User: The target is a Fusobacterium transposase IS204/IS1001/IS1096/IS1165 DDE domain-containing protein, possibly just one domain of it.

Target sequence: MKYIVMDMYSPYIQLAKRCFPKANIVLDTFHIVQLVNRAFNQTRIREMNQEKTKNPKLYRMLKRDWKLYLQDFLTLSESRKYCHSLKQLISPSEKVDYVMSKKENLRQDYYFYQDMLYAVKRKDFRLFESYLERWKKKLSSKMQTAWKTLRKYRKYIRNSLETSYTNGALEGMNNFIKSVKRVAFGFRRFSHFRQRILIIQGIAQINPNF

Starting minibinder: MSDIDFDEDSDLLHEIAGNIFFYMQFEGLSAQEVKDRFVERHPEYRDFPGYRYVERVFGVLIEDDRRQ

A model of the two together, with the target as the first chain:
Amino acid sequence: MKYIVMDMYSPYIQLAKRCFPKANIVLDTFHIVQLVNRAFNQTRIREMNQEKTKNPKLYRMLKRDWKLYLQDFLTLSESRKYCHSLKQLISPSEKVDYVMSKKENLRQDYYFYQDMLYAVKRKDFRLFESYLERWKKKLSSKMQTAWKTLRKYRKYIRNSLETSYTNGALEGMNNFIKSVKRVAFGFRRFSHFRQRILIIQGIAQINPNF
Amino acid sequence: MSDIDFDEDSDLLHEIAGNIFFYMQFEGLSAQEVKDRFVERHPEYRDFPGYRYVERVFGVLIEDDRRQ
Repeated sequence: MKYIVMDMYSPYIQLAKRCFPKANIVLDTFHIVQLVNRAFNQTRIREMNQEKTKNPKLYRMLKRDWKLYLQDFLTLSESRKYCHSLKQLISPSEKVDYVMSKKENLRQDYYFYQDMLYAVKRKDFRLFESYLERWKKKLSSKMQTAWKTLRKYRKYIRNSLETSYTNGALEGMNNFIKSVKRVAFGFRRFSHFRQRILIIQGIAQINPNF
Repeated sequence: MSDIDFDEDSDLLHEIAGNIFFYMQFEGLSAQEVKDRFVERHPEYRDFPGYRYVERVFGVLIEDDRRQ
């Protein structure tokens, strides 16, 4: 038994270590990226709401084009189309650049989010670590919390990026459901993902909640 | 393109929308496909009071997909 795949939140990491002491713990890459995506989106919503009355144009761009800001910037179109809000021809990537230039807290979190997407997609732990150092003490409060969590678990993230095992589709849906349940049903907790343990070469999944 | 503006619960609905959209992108699925998986795997959530927020978000995202 060589690898256990689980999320970042700690009570089940200790259980996994006790139950399978020879296994390398591997964090699910879906949850790594989801943590950063959620932190960025929370920053977007906060920065957007600050502009509601004093800069309605920026508010509407942050609100209505929200998918562009959450999308991998490497996939943004470079084809220019008329933008009524800016009264000029711009591409989606140029629109994102314009919006990010208006709010430093948003811009910092955006580029960290995009850096994490890139490092994880490439499965490049060296790049992941360099990006953590690059953004140290340069992020908004929501993203700083995510940054600290990523740094705390970087050893397990290294295992995630250096293996070929994935559990993301099924376990990501379960974690998404739990996240929605907590928020939608009046229970609110910090972004906690339940542990899911996948033991490689005899793979078993341990999930004490959904 | 998406017109998420859900009255007094707007921030909550925007967070839910972001979570669903991230899952759509990560898996390469349409909003309808994500909804179908959610209902299939967790039918019990339809009875929870807060499910109406999730339904509203899926409705908007599915409509957005149809416009494209």

All structures and binding effects discussed here are computed, not measured.

What happens in the first trial, with binder substitutions E15→D + G50→F?

Expert: E15, in helix 1, grazes target N41, Q42 and I45, while loop residue G50 brushes target A184 and F185. The pair is predicted to diminish binding. The variant has no reliable placement, so contacts cannot explain why. The starting sequence remains the working design.

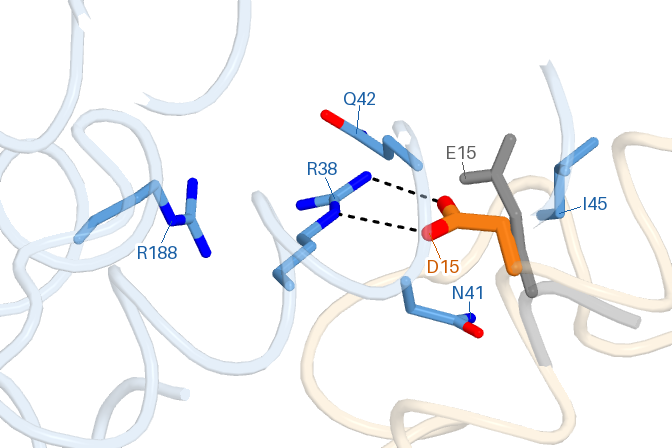
Binder E15→D near target N41, Q42 and I45, with the old side chain gray, the new one orange and target residues blue. In every panel, a dashed line is a polar contact in that particular model; the text counts only contacts that most of the models share.

User: What about Y23→W?

Expert: Y23, in helix 1, rests against target F30, G172 and M173 and hydrogen-bonds to the A169 backbone. Predicted binding is essentially unchanged, so tyrosine stays. The binder shifts, W23 retains only target F30, and other helix 1 residues leave target F176 and V183. Why these losses cost so little is unclear.

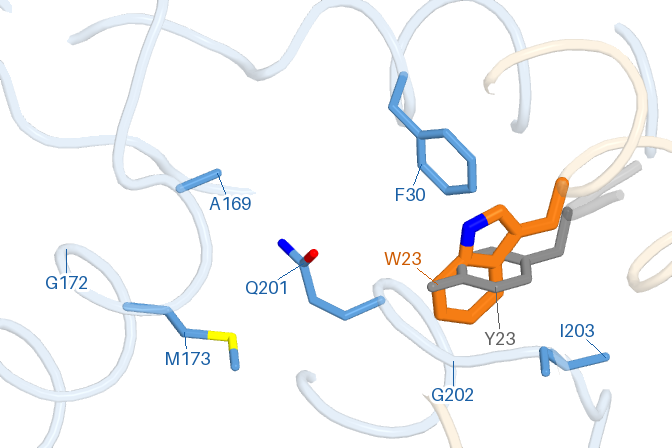
Binder Y23→W with target F30, A169, G172 and M173.

User: And Y23→F + Q25→I?

Expert: This removes Y23's hydroxyl and replaces Q25, which skims target L70, Q71 and D72 from helix 1. It is predicted to diminish binding sharply, leaving no dependable pose. Losing the hydrogen bond may contribute, but tryptophan loses it harmlessly, so that is an incomplete explanation.

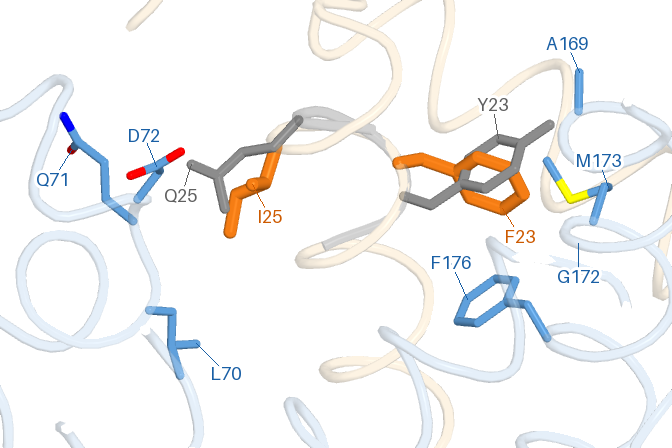
Binder Y23→F + Q25→I, overlaid on the earlier pose, with target L70, Q71, A169 and M173.

User: How does I16→Y + E27→L fare?

Expert: In helix 1, I16 has no consistent partner and E27 touches target A169. Binding is expected to stay level, and neither substitution is kept. Y16 also lacks a partner, and L27 meets target I206 as the binder shifts. Y23 gains a hydrogen bond to target Q34, perhaps offsetting packing lost elsewhere.

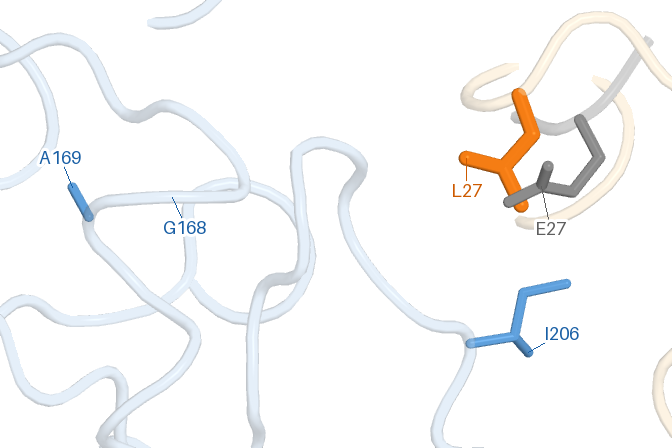
Binder E27→L with target G168, A169 and I206.

User: What does N19→F + L61→D do?

Expert: N19, in helix 1, contacts target F176, and L61, in helix 3, leans on target W66. Together the substitutions are predicted to diminish binding. No trustworthy pose emerges. Aspartate may suit the tryptophan ring poorly, though either change could be responsible.

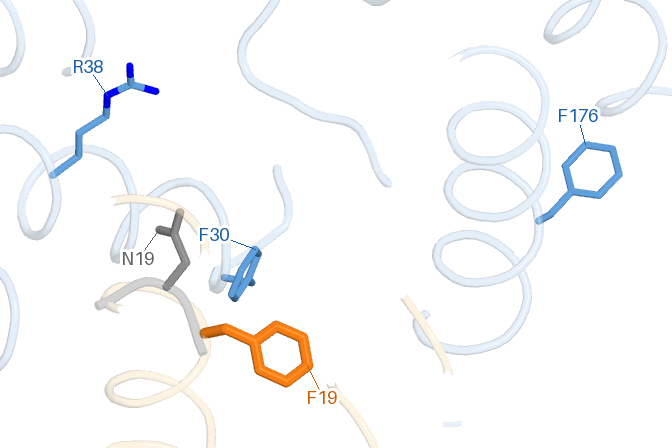
Binder N19→F with target F30, R38 and F176.

User: And Y23→F + F38→Q?

Expert: Y23 shares target M173 with F38, which also covers target F176 and I177 from helix 2. This trial is predicted to diminish binding greatly, and the binder's placement becomes uncertain. Polar glutamine plausibly mismatches that greasy patch, but its effect cannot be separated from that of Y23→F.

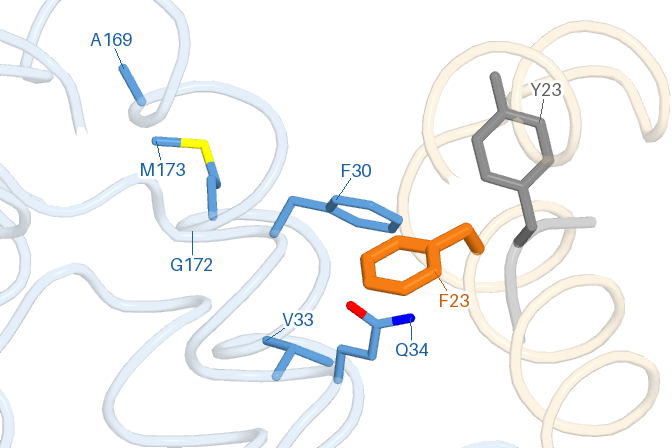
Binder Y23→F with target F30, A169, G172 and M173.

User: What comes of H14→W + E27→Y?

Expert: H14, in helix 1, touches target I45 and makes a backbone hydrogen bond with target N41; E27 lies against target A169. The pair is predicted to boost binding and enters the working design.

W14 keeps histidine's contacts and adds target M48, K63 and W66, while Y27 reaches target F30. The larger rings probably bury more nonpolar surface, outweighing the packing that binder N19 and Y45 lose as the pose moves. Neither substitution can be credited alone.

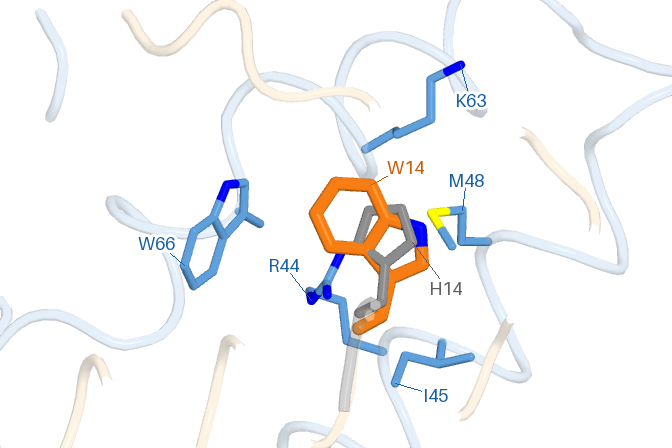
Binder H14→W with target I45, M48, K63 and W66.

User: What about G50→Y?

Expert: This loop glycine now has no persistent target contact. Tyrosine is predicted to boost binding and is carried forward. It finds no steady partner either, but the binder repositions and its Q25 settles against target Q71. The benefit may therefore be indirect.

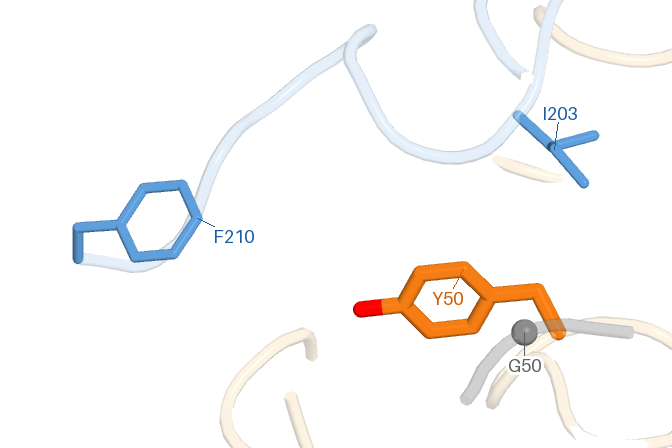
Binder G50→Y with target I203 and F210.

User: And A17→S?

Expert: A17, in helix 1, sits against target W66. Serine makes no appreciable difference to predicted binding, so alanine remains. S17 preserves the contact, suggesting that either small side chain fits. A shift brings binder Y23, V34 and F38 onto target F210 without evident benefit.

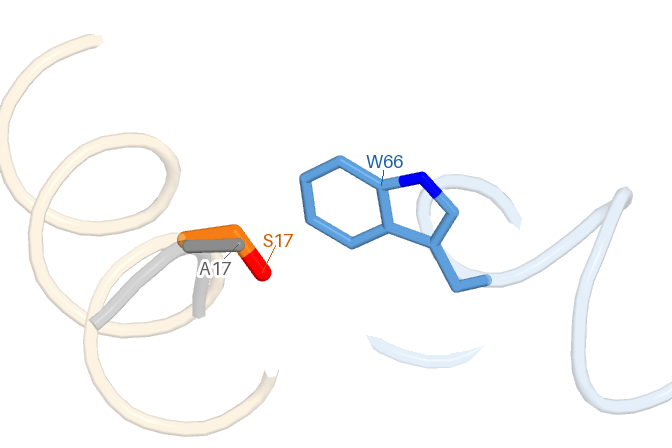
Binder A17→S with target W66.

User: How about F21→D + Q25→S?

Expert: F21, in helix 1, nestles among target W66, K67 and L70. Q25 touches target Q71 and hydrogen-bonds to the L70 backbone. Replacing both is predicted to diminish binding severely. In the altered pose, D21 keeps only target W66 and S25 has no lasting contact. Lost aromatic surface and shorter reach could both matter.

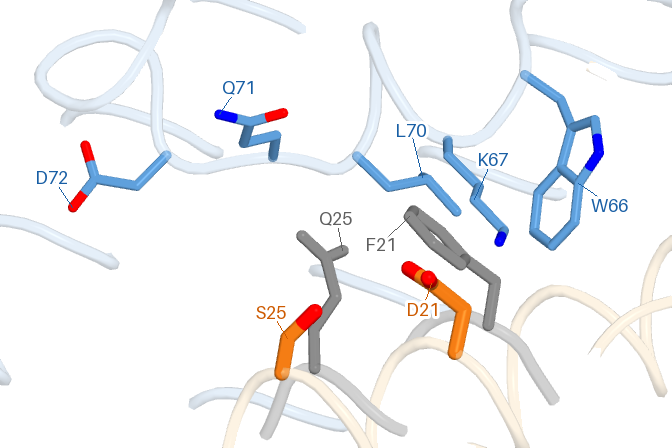
Binder F21→D + Q25→S with target W66, K67, L70 and Q71.

User: What does L61→E do alone?

Expert: L61 still rests on target W66. Glutamate is predicted to diminish binding steeply, with no credible pose to inspect. This isolated change suggests that the position needs a hydrophobic side chain, consistent with the trial containing L61→D. The leucine might also support the binder's fold.

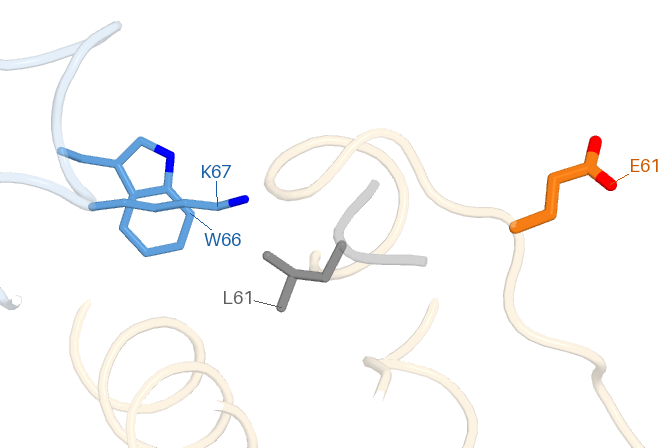
Binder L61→E, overlaid on the earlier pose, with target W66 and K67.

User: And N19→D + F22→L?

Expert: N19 now touches target R38, while F22, a helical turn away, contacts target F30, V33, Q34 and N37. The combination is predicted to boost binding, and the working design takes both.

D19 forms a salt bridge with target R38, hydrogen-bonds to Q34 and touches F176. L22 retains phenylalanine's partners. As the pose adjusts, binder L12 gains target V183, while binder D11 leaves target I45 and N49. Charge pairing is a plausible reason for the gain, although the smaller leucine may help too.

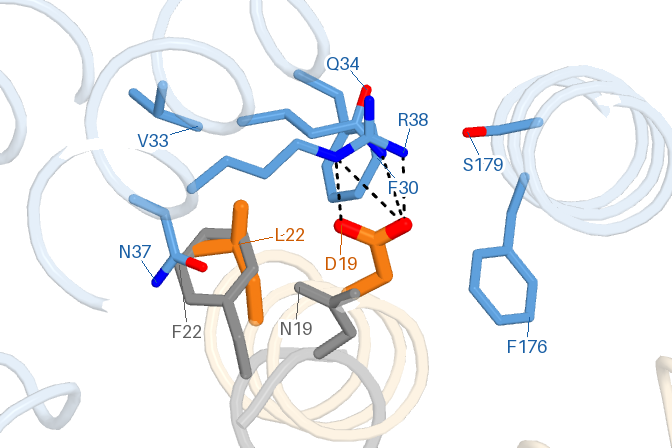
Binder N19→D + F22→L with target F30, Q34, R38 and F176.

User: What happens with I4→K + Y23→W?

Expert: I4, in the opening loop, touches target W66. Y23 lies against target F30, G172, M173 and F176, hydrogen-bonding to the A169 and M173 backbones. The pair is predicted to diminish binding and is dropped.

K4 only grazes target K63, which loses its salt bridge to binder D5. W23 gives up the hydrogen bonds and target F176. Since Y23→W is neutral in the starting design, lysine may be responsible, but position 23's surroundings have also changed.

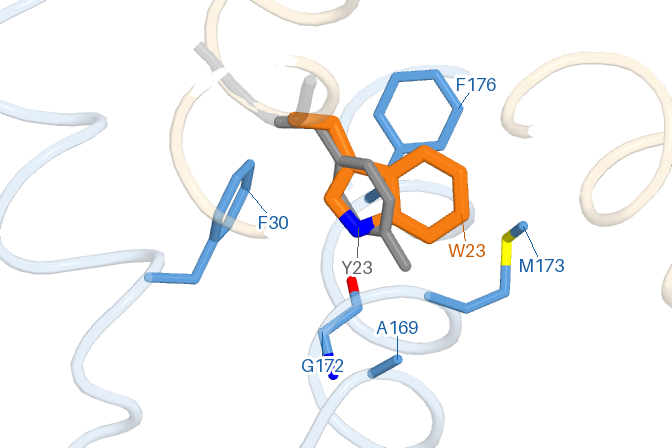
Binder Y23→W with target F30, G172, M173 and F176.

User: What about F38→L + L61→G?

Expert: F38 covers target M173, F176 and I177, and L61 contacts target W66 and K67. Shrinking both is predicted to diminish binding heavily. Neither replacement holds a target contact, and the binder moves, bringing its V57 and F58 onto target W66. Lost hydrophobic bulk is a likely cause, and glycine may also loosen helix 3.

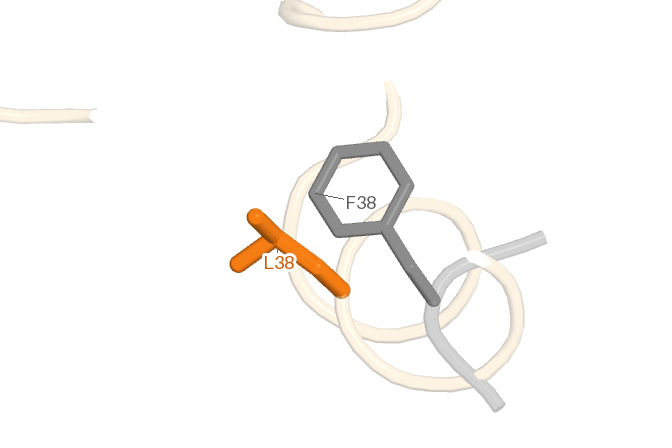
Binder F38→L, with the earlier binder laid onto the variant's pose.

User: And W14→M + E15→W?

Expert: W14 spans target R44, I45, K63 and W66, while E15 touches target V183 and forms a salt bridge with R38. These substitutions are predicted to diminish binding. M14 keeps the backbone bond to target N41 but covers only I45 and W66, and W15 retains just target V183. Reduced packing and the missing charge pair may each contribute.

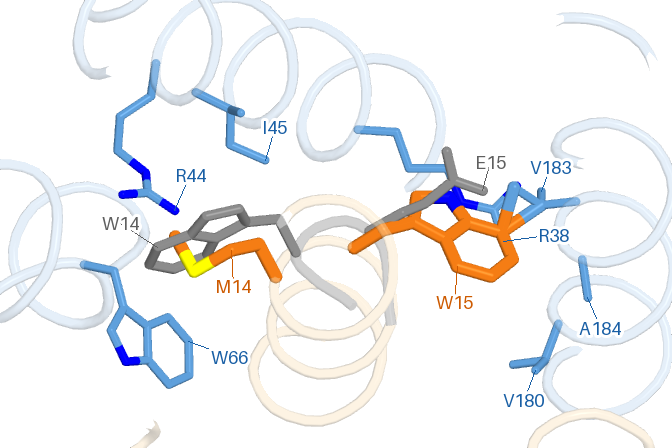
Binder W14→M + E15→W with target R38, I45, W66 and V183.

User: How does Q25→T + Y27→E fare?

Expert: Q25 hydrogen-bonds to target Y113 and the L70 and D72 backbones. Y27 lies across target F30, G168, A169 and G172. The pair is predicted to diminish binding drastically, and no reliable pose remains. Threonine may be too short for those bonds, and returning to glutamate removes the aromatic ring.

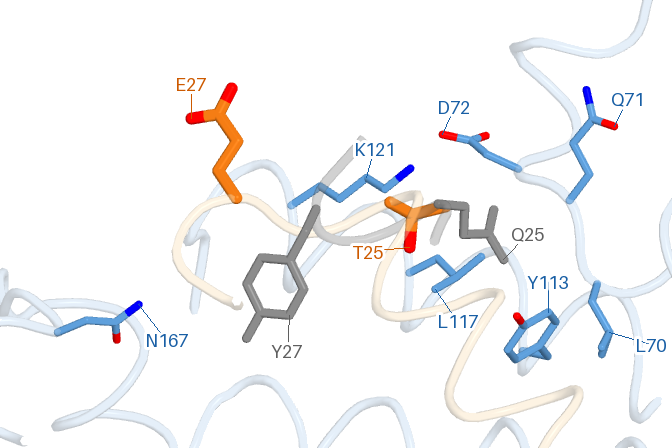
Binder Q25→T + Y27→E with target L70, Q71, D72 and Y113.

User: Which design is best overall, and what does this target want?

Expert: The best carries H14→W + N19→D + F22→L + E27→Y + G50→Y, which together are predicted to boost binding greatly over the start, with a confidently modelled interface.

Final sequence: MSDIDFDEDSDLLWEIAGDIFLYMQFYGLSAQEVKDRFVERHPEYRDFPYYRYVERVFGVLIEDDRRQ

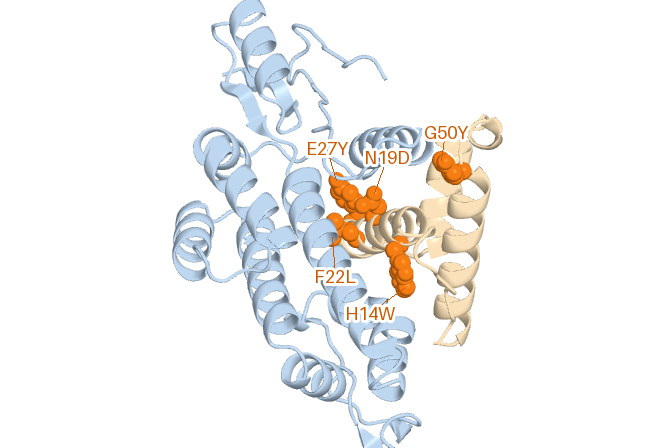
The whole final complex, with the target pale blue, the binder pale orange and side chains that differ from the start as orange spheres.

The predictions favor hydrophobic cover on two target patches. Around target W66, binder W14 and F21 supply rings, I4 and L61 supply aliphatic side chains, and position 17 accepts a small alanine or serine. Around target F30, M173 and F176, the favored binder set is aromatic Y23, Y27 and F38, alongside L22.

Polar contacts complete the modelled fit: acidic binder E15 and D19 pair with target R38, and binder Q25 reaches the target backbone at L70 and D72. Tyrosine is favored over glycine at binder position 50, although its contact with target A184 appears only later.

The clearest thing to avoid is negative charge at binder position 61. The predictions also disfavor variants that shorten binder F21, Q25 or F38 or carry Y23→F, though that evidence comes entirely from paired substitutions.